Client: The target is an archaeal SprT-like zinc ribbon domain-containing protein: MTNEKLIELQNIVLPVMRILTLIDQEMEKKLKEIPLGLIRKNATRMHAVCRFKRGPKGYTKTINDVKEVAIHPEALNEQWIHYARFLMYHEYLHAIGNIRHDSVFRELESRWPDEDAKNAGKEFGRYLRSKSAKWNWTCPECNKTHPRSRKSNGRYLCRICKVTLIDSPAGQTHQTQ

The starting minibinder is: MAEDEVERFVDDDGSIYFKSRNEAKLEELEAEYEGEGYPAEIFRDEDDEDVWVLFVSTDKDGDDDVVPAR

Predicted complex (target, then binder):
């Protein structure tokens, strides 16, 4: 089931990368050979990853050095599957040699045809934090809440009000808007 | 690993992993990176339950509605 969903993403993403002329047939074959996996299900900040095999070198990695591409399991749900395709595209950009999130990377990333998917990352992050929240960090002045898995313990301020956030248990999960 | 030691690993995409037995040191680092807009998260190491891991993303589009108190 989960492996089938990852393969379905791949079957959509790789033809798009061919159309965008980012990969040829030989590169597509190599990308299909990379093991697909899942991110830790309780992660709230990591959405996907391209892991390289350990080696003696820094960023001169090639597609043959890729150990795994992993996607967050929550991104495989129907409401996020459009974002999961973009996530896999993002990680395959790393796999073909665009290691850093520099301006070249961002230009290539921008070529993904689904505009909603490209802009979904902040909303997905809020969704993850709300879904797993055990605490709300609440500004006593503006009443804005920030769902988190751990207490703030007075370490954080509201950016707008500049007052210390108050920890309260998360009794309800709120949808990100 | 010494009790107050912090190991640092920079992944190929520039993201950073810190490992330490000292959670409080990682919480200080977490707040510093969050204050700069980098998403960060602390969790237990998969292989050693006495070790904490701090992951720091290279994507600066984290939640910037909070700042460190210091």
């Amino acid at each position: 089931m989960t492996n089938e969903k990852l393969i379905e993403l791949q079957n959509i993403v790789l033809p798009v990368m061919r159309i965008l002329t980012l990969i040829d047939q030989e590169m597509e074959k190599k990308l299909k050979e990379i093991p697909l996996g899942l991110i830790r299900k309780n992660a709230t900040r990591m959405h996907a990853v391209c892991r390289f095999k350990r080696g003696p070198k820094g960023y001169t990695k090639t597609i043959n050095d890729v150990k795994e591409v992993a996607i967050h399991p929550e991104a495989l749900n129907e409401q996020w599957i459009h974002y999961a395709r973009f996530l896999m595209y993002h990680e395959y950009l790393h796999a073909i040699g665009n290691i850093r999130h520099d301006s070249v990377f961002r230009e290539l990333e921008s070529r993904w045809p689904d505009e909603d998917a490209k802009n979904a990352g902040k909303e997905f992050g809020r969704y993850l934090r709300s879904k797993s929240a055990k605490w709300n960090w609440t500004c006593p002045e503006c009443n804005k809440t920030h769902p988190r898995s751990r207490k703030s313990n007075g370490r954080y301020l509201c950016r707008i009000c500049k007052v210390t956030l108050i920890d309260s248990p998360a009794g309800q999960t709120h949808q990100t808007q | 690993m010494a009790e107050d030691e912090v190991e640092r690993f920079v992944d190929d995409d520039g993201s950073i992993y810190f490992k330490s037995r000292n959670e409080a040191k990682l919480e200080e680092l977490e707040a510093e990176y969050e204050g700069e807009g980098y998403p960060a998260e602390i969790f237990r190491d998969e292989d050693d339950e006495d070790v904490w891991v701090l992951f720091v993303s290279t994507d600066k589009d984290g939640d910037d509605d909070v700042v460190p108190a210091r």

Where do they meet?

Consultant: At an arginine-rich site spanning the target's Arg40 to Met46 loop, the area around Phe52 and His101, and the strands and loops from Lys144 to Leu165. Every structure and outcome here is a computed prediction, not an assay result.

Client: The first step is Y17V with E34M. Binder Tyr17 grazes target Met46, and helical Glu34 forms a salt bridge with target Arg45.

Consultant: Predicted affinity decreases, and no reliable pose emerges. Methionine cannot keep the salt bridge, though either substitution could be responsible.

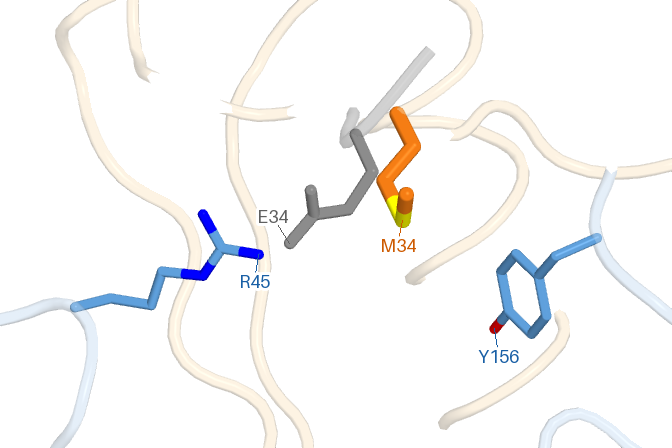
E34M near target Arg45 and Tyr156, with the old side chain gray, the new one orange and target residues blue. The close-ups each come from a single predicted structure, whose polar contacts are dashed; the discussion ignores those that don't recur across predictions.

Client: What about D12N and P39L, both in loops? Asp12 contacts target Phe52, Lys61 and Arg100, while Pro39 rests on target Arg45.

Consultant: The pair underperforms in silico. The binder shifts, Asn12 meets target Lys57 instead, and Leu39 only brushes the Arg45 loop. Binder Glu34 and Glu41 lose their salt bridges, which may explain the decline.

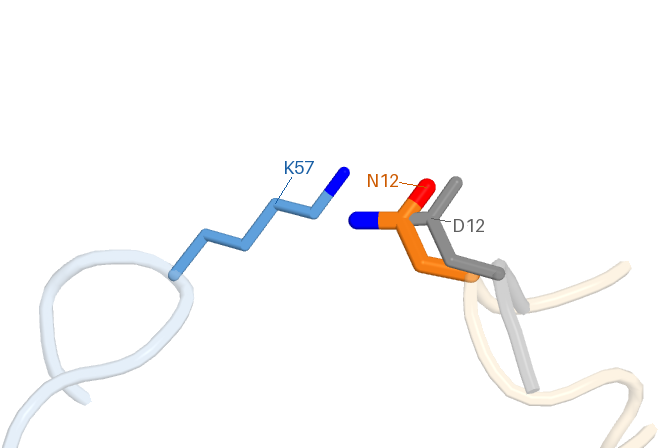
D12N with target Lys57.

Client: And F55D with V66L, both in strands? Phe55 lies against target Arg45 and Met46, and Val66 against target His146, Tyr156 and Leu165.

Consultant: This variant is predicted to bind far more weakly, with no dependable pose. Aspartate removes an aromatic packing surface, and leucine may fit valine's niche poorly.

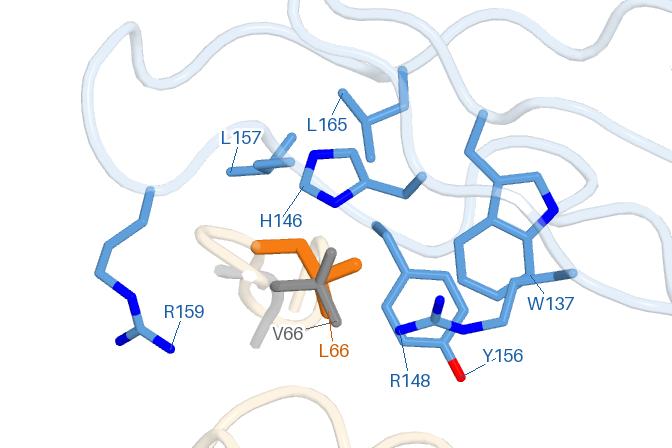
V66L among target Trp137, His146, Tyr156 and Leu165.

Client: Next come E27W and V66D. Helical Glu27 pairs with target Arg150 and Arg155, and Val66 sits as before.

Consultant: Predicted affinity decreases sharply, and the placement is uncertain. Losing salt bridges and putting charge into a largely nonpolar contact could both be costly.

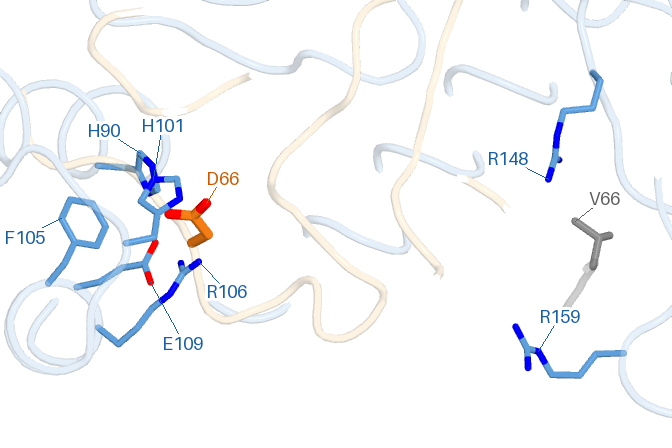
V66D overlaid on the incumbent's pose, with target residues including Arg148 and Arg159.

Client: How about D65Y and V67D? Asp65 pairs with target Lys144, touches His146 and bonds backbone to backbone with Arg159. Val67 makes a backbone bond with target Leu157 and packs against Leu157 and Arg159.

Consultant: They are predicted to diminish binding greatly, leaving no trustworthy pose. Aspartate is a poor strand former, so the backbone pairing may fail along with the salt bridge.

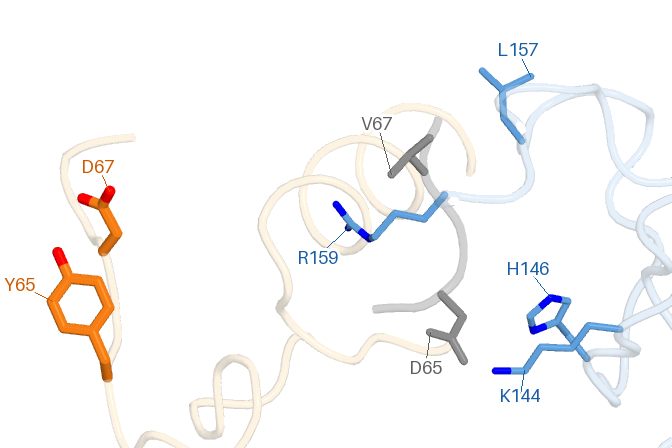
V67D and D65Y overlaid near target Lys144, His146, Leu157 and Arg159.

Client: Then F43Y and D59E? Phe43, in a strand, leans on target Arg40. Loop residue Asp59 hydrogen-bonds to target His101 and pairs with Arg106.

Consultant: This pair outperforms in silico and becomes the incumbent. Tyr43 still leans on Arg40, and Glu59 keeps the salt bridge while packing against His101. Glutamate's extra reach may help, but the two effects are not separated.

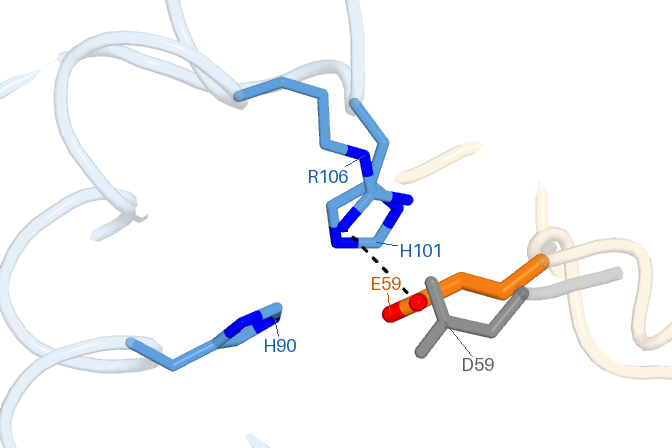
D59E with target His90, His101 and Arg106.

Client: What of D13Q and A31M? Loop residue Asp13 skims target His94 and Ile99 to His101, and helical Ala31 lightly touches target Tyr156.

Consultant: They are predicted to boost binding, and both carry forward. Gln13 hydrogen-bonds to the backbone of target Cys50 and packs against His94, while Met31 covers target Arg155 and Tyr156. The longer side chains probably fill space that was underused.

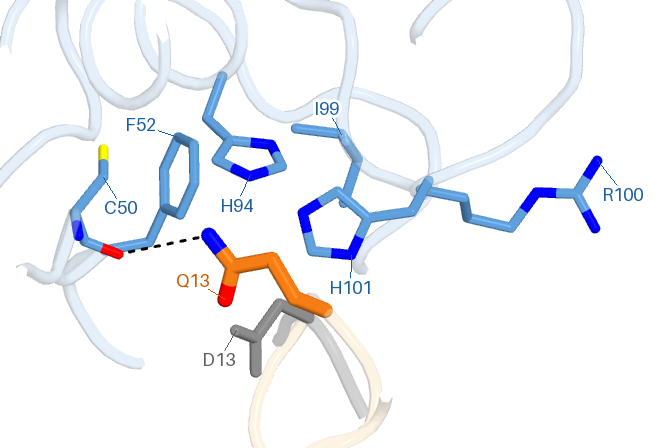
D13Q with target Cys50, Phe52, His94 and Ile99.

Client: Now A40Y and E41M, neighbors in a strand. Ala40 grazes target Arg45. Glu41 pairs with target Arg40 and hydrogen-bonds to Thr44 and the backbone of Thr44 and Arg45.

Consultant: The variant underperforms badly in silico, without a credible pose. Methionine cannot reproduce that polar network, and tyrosine may crowd the loop.

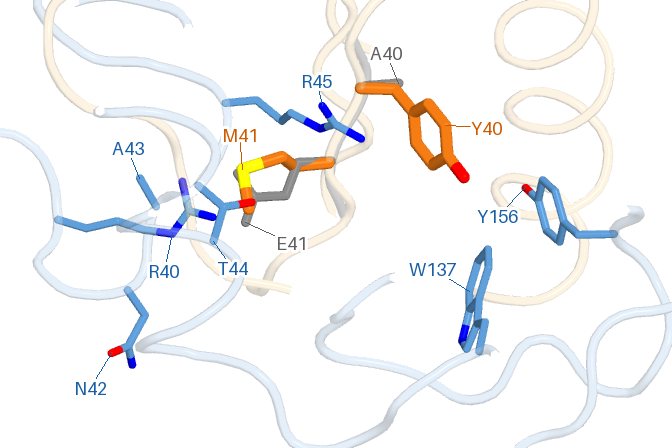
E41M and A40Y overlaid near target Arg40, Thr44 and Arg45.

Client: And V66N with V67F? In the incumbent, Val66 nestles against target Trp137, His146 and Leu165, and Val67 against target Leu157 and Arg159.

Consultant: Predicted affinity decreases as the binder moves. Asn66 only skims target Arg45 and Lys122, and Phe67 finds no lasting partner. The valines' compact, strand-favoring shape seems to matter.

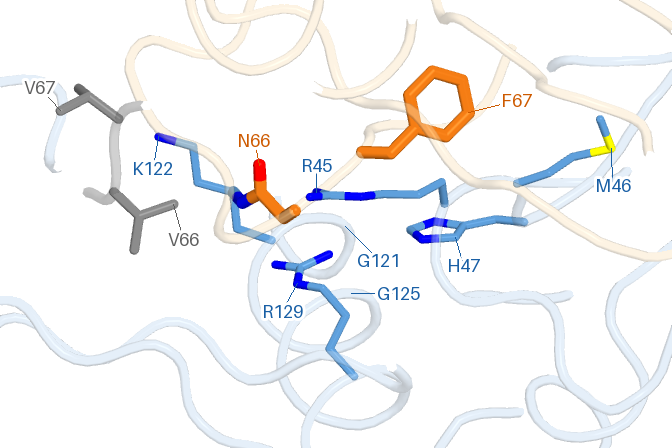
V67F and V66N with target residues including Arg45 and Lys122.

Client: What happens with E27D and E41G? Glu27 bridges target Arg150 and Arg155, and Glu41 bonds into the target's Arg40 to Arg45 loop.

Consultant: The design is predicted to bind much more weakly. In a shifted pose, Asp27 pairs with target Arg40 and Gly41 just brushes Met46. Removing the Glu41 side chain plausibly releases an anchor.

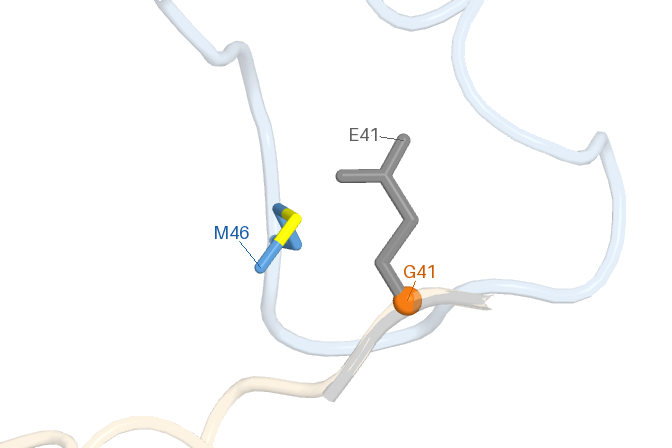
E41G with target Met46.

Client: Consider E30Y and G62Y. Helical Glu30 now lightly touches target Arg150 and Tyr156, and loop residue Gly62 grazes target Lys122.

Consultant: That pair underperforms in silico. Tyr30 scarcely reaches target Arg148, and Tyr62 makes no stable contact. The rings add little packing, but the contacts do not clearly explain the loss.

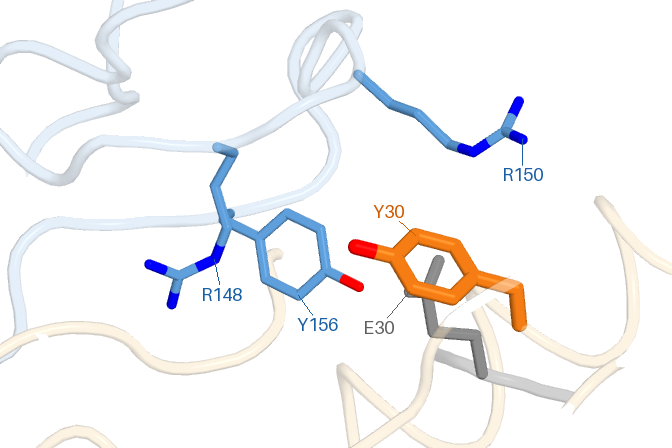
E30Y with target Arg148, Arg150 and Tyr156.

Client: How do E27L and Y43Q fare? Glu27 has its two arginine partners, and Tyr43 rests on target Arg40.

Consultant: They are predicted to diminish binding. The pose changes, Leu27 hardly touches those arginines, and Gln43 loses Arg40. Both the charge and the ring may have helped position the binder.

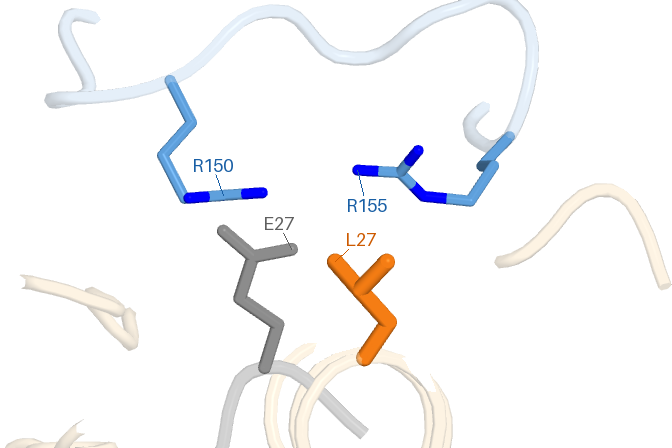
E27L with target Arg150 and Arg155.

Client: And E27F with E46I? Glu27 sits as before, and loop residue Glu46 grazes target Arg40.

Consultant: Predicted affinity decreases. Phe27 packs on target Arg150 without salt bridges, and Ile46 has no consistent contact. Packing apparently cannot replace charge here, though two acids are removed at once.

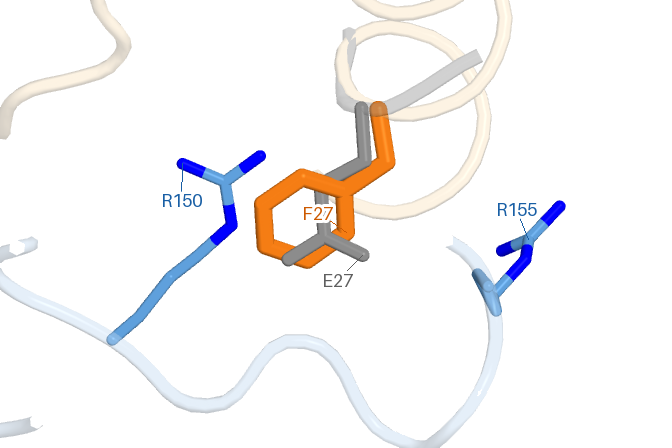
E27F with target Arg150 and Arg155.

Client: What about D63I and D64V, in a loop? Asp63 now pairs with target Arg126 and Arg129, and Asp64 bonds through its backbone to target Arg159.

Consultant: This variant is predicted to bind more weakly. Ile63 touches target Lys122, and Val64 keeps the backbone bond and packs on Arg159, but binder Asp65 loses target Lys144. This basic surface likely prefers an acidic loop.

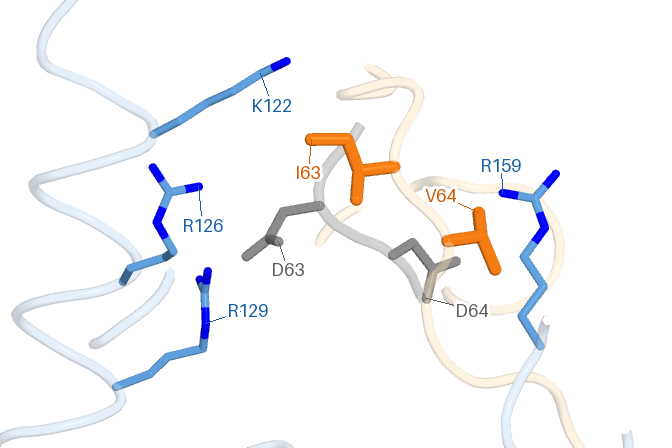
D63I and D64V with target Lys122, Arg126, Arg129 and Arg159.

Client: Then Q13S and I42P? Gln13 engages target Cys50 and His94, and strand residue Ile42 packs on target Arg150.

Consultant: The pair underperforms in silico. Ser13 merely skims His94 and Ile99, and Pro42 loses Arg150. Serine is probably too short, and proline may distort the strand.

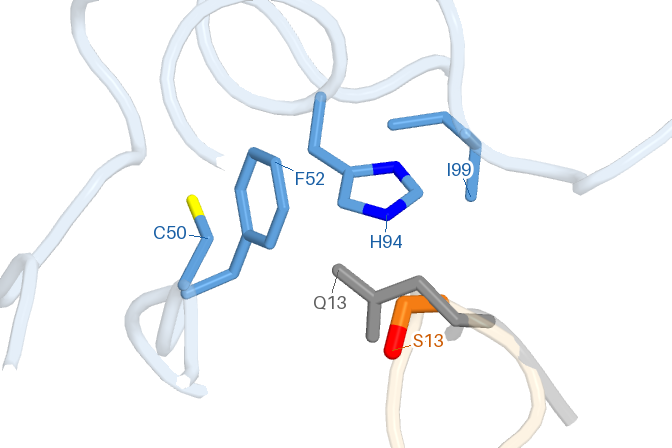
Q13S with target Cys50, Phe52, His94 and Ile99.

Client: And D12P with A69K? Asp12 now touches target Phe52 and pairs with Lys61. Ala69, near the binder's end, contacts target Arg155 and Leu157, with a backbone bond to Arg155.

Consultant: This design is predicted to bind more tightly and becomes the incumbent. Pro12 packs on Phe52 and Lys61 and makes a backbone bond to target Arg100. Lys69 keeps alanine's contacts and adds hydrogen bonds to target Thr164 and the Gly154 backbone. A stiffer loop and a longer reach could each contribute.

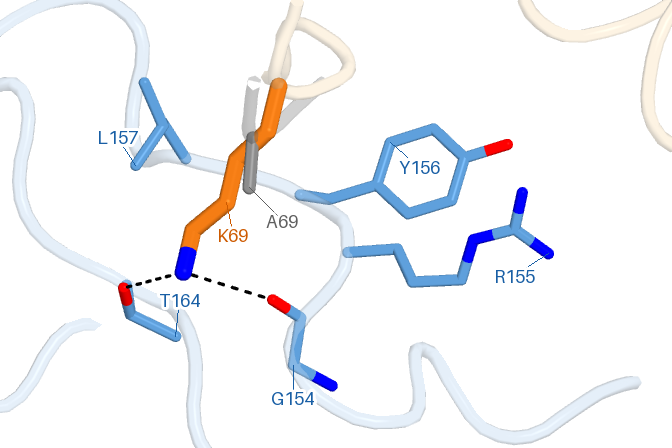
A69K with target Gly154, Arg155, Leu157 and Thr164.

Client: What about P12E and E41Y? Pro12 has those new contacts, and Glu41 retains its network at target Arg40, Thr44 and Arg45.

Consultant: Predicted affinity decreases steeply, and no pose is convincing. Tyrosine presumably cannot replace the carboxylate, although losing proline may also count.

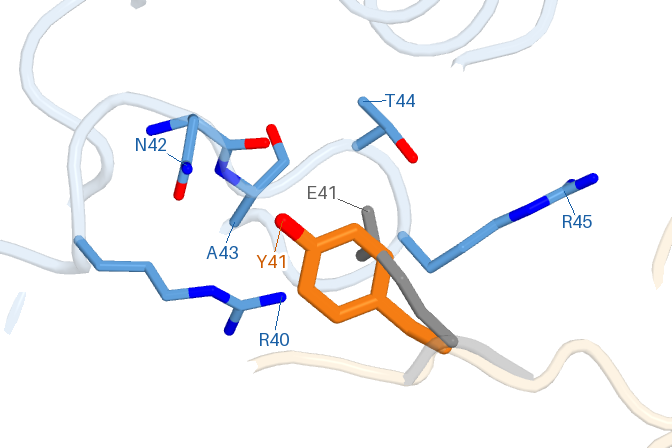
E41Y overlaid near target Arg40, Thr44 and Arg45.

Client: Which design is best overall?

Consultant: The one carrying D12P, D13Q, A31M, F43Y, D59E and A69K. It far outperforms the start in silico, with a confidently predicted interface. Its sequence is: MAEDEVERFVDPQGSIYFKSRNEAKLEELEMEYEGEGYPAEIYRDEDDEDVWVLFVSTEKDGDDDVVPKR

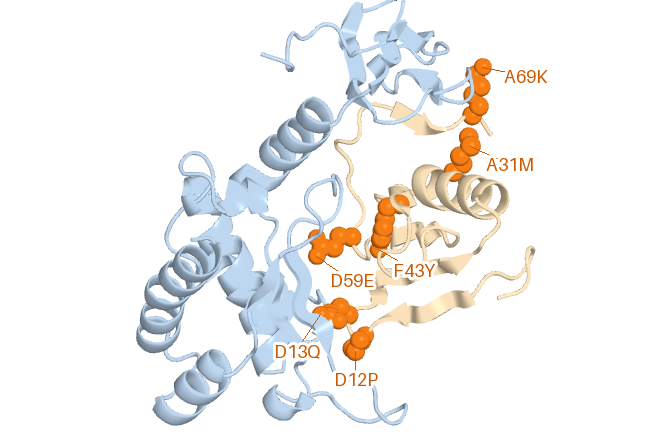
The final complex, with the target pale blue, the binder pale orange and changed side chains as orange spheres.

Client: So what does this target want from a binder?

Consultant: The predictions favor acids facing its basic residues: Glu41 at target Arg40 and Thr44, Glu27 at Arg150, Glu59 at Arg106, and aspartates at binder positions 63 to 65. They favor Val66 and Val67 in a strand paired with target Leu157, and aromatic rings at binder positions 43 and 55 against target Arg40, Arg45 and Met46. Pro12, Gln13, Met31 and Lys69 add packing or hydrogen bonds around this core.

They disfavor replacing Glu41, Glu27 or those valines, stripping charge from the acidic loop, and adding bulk that finds no partner. Because substitutions come in pairs, each single-position preference remains an inference.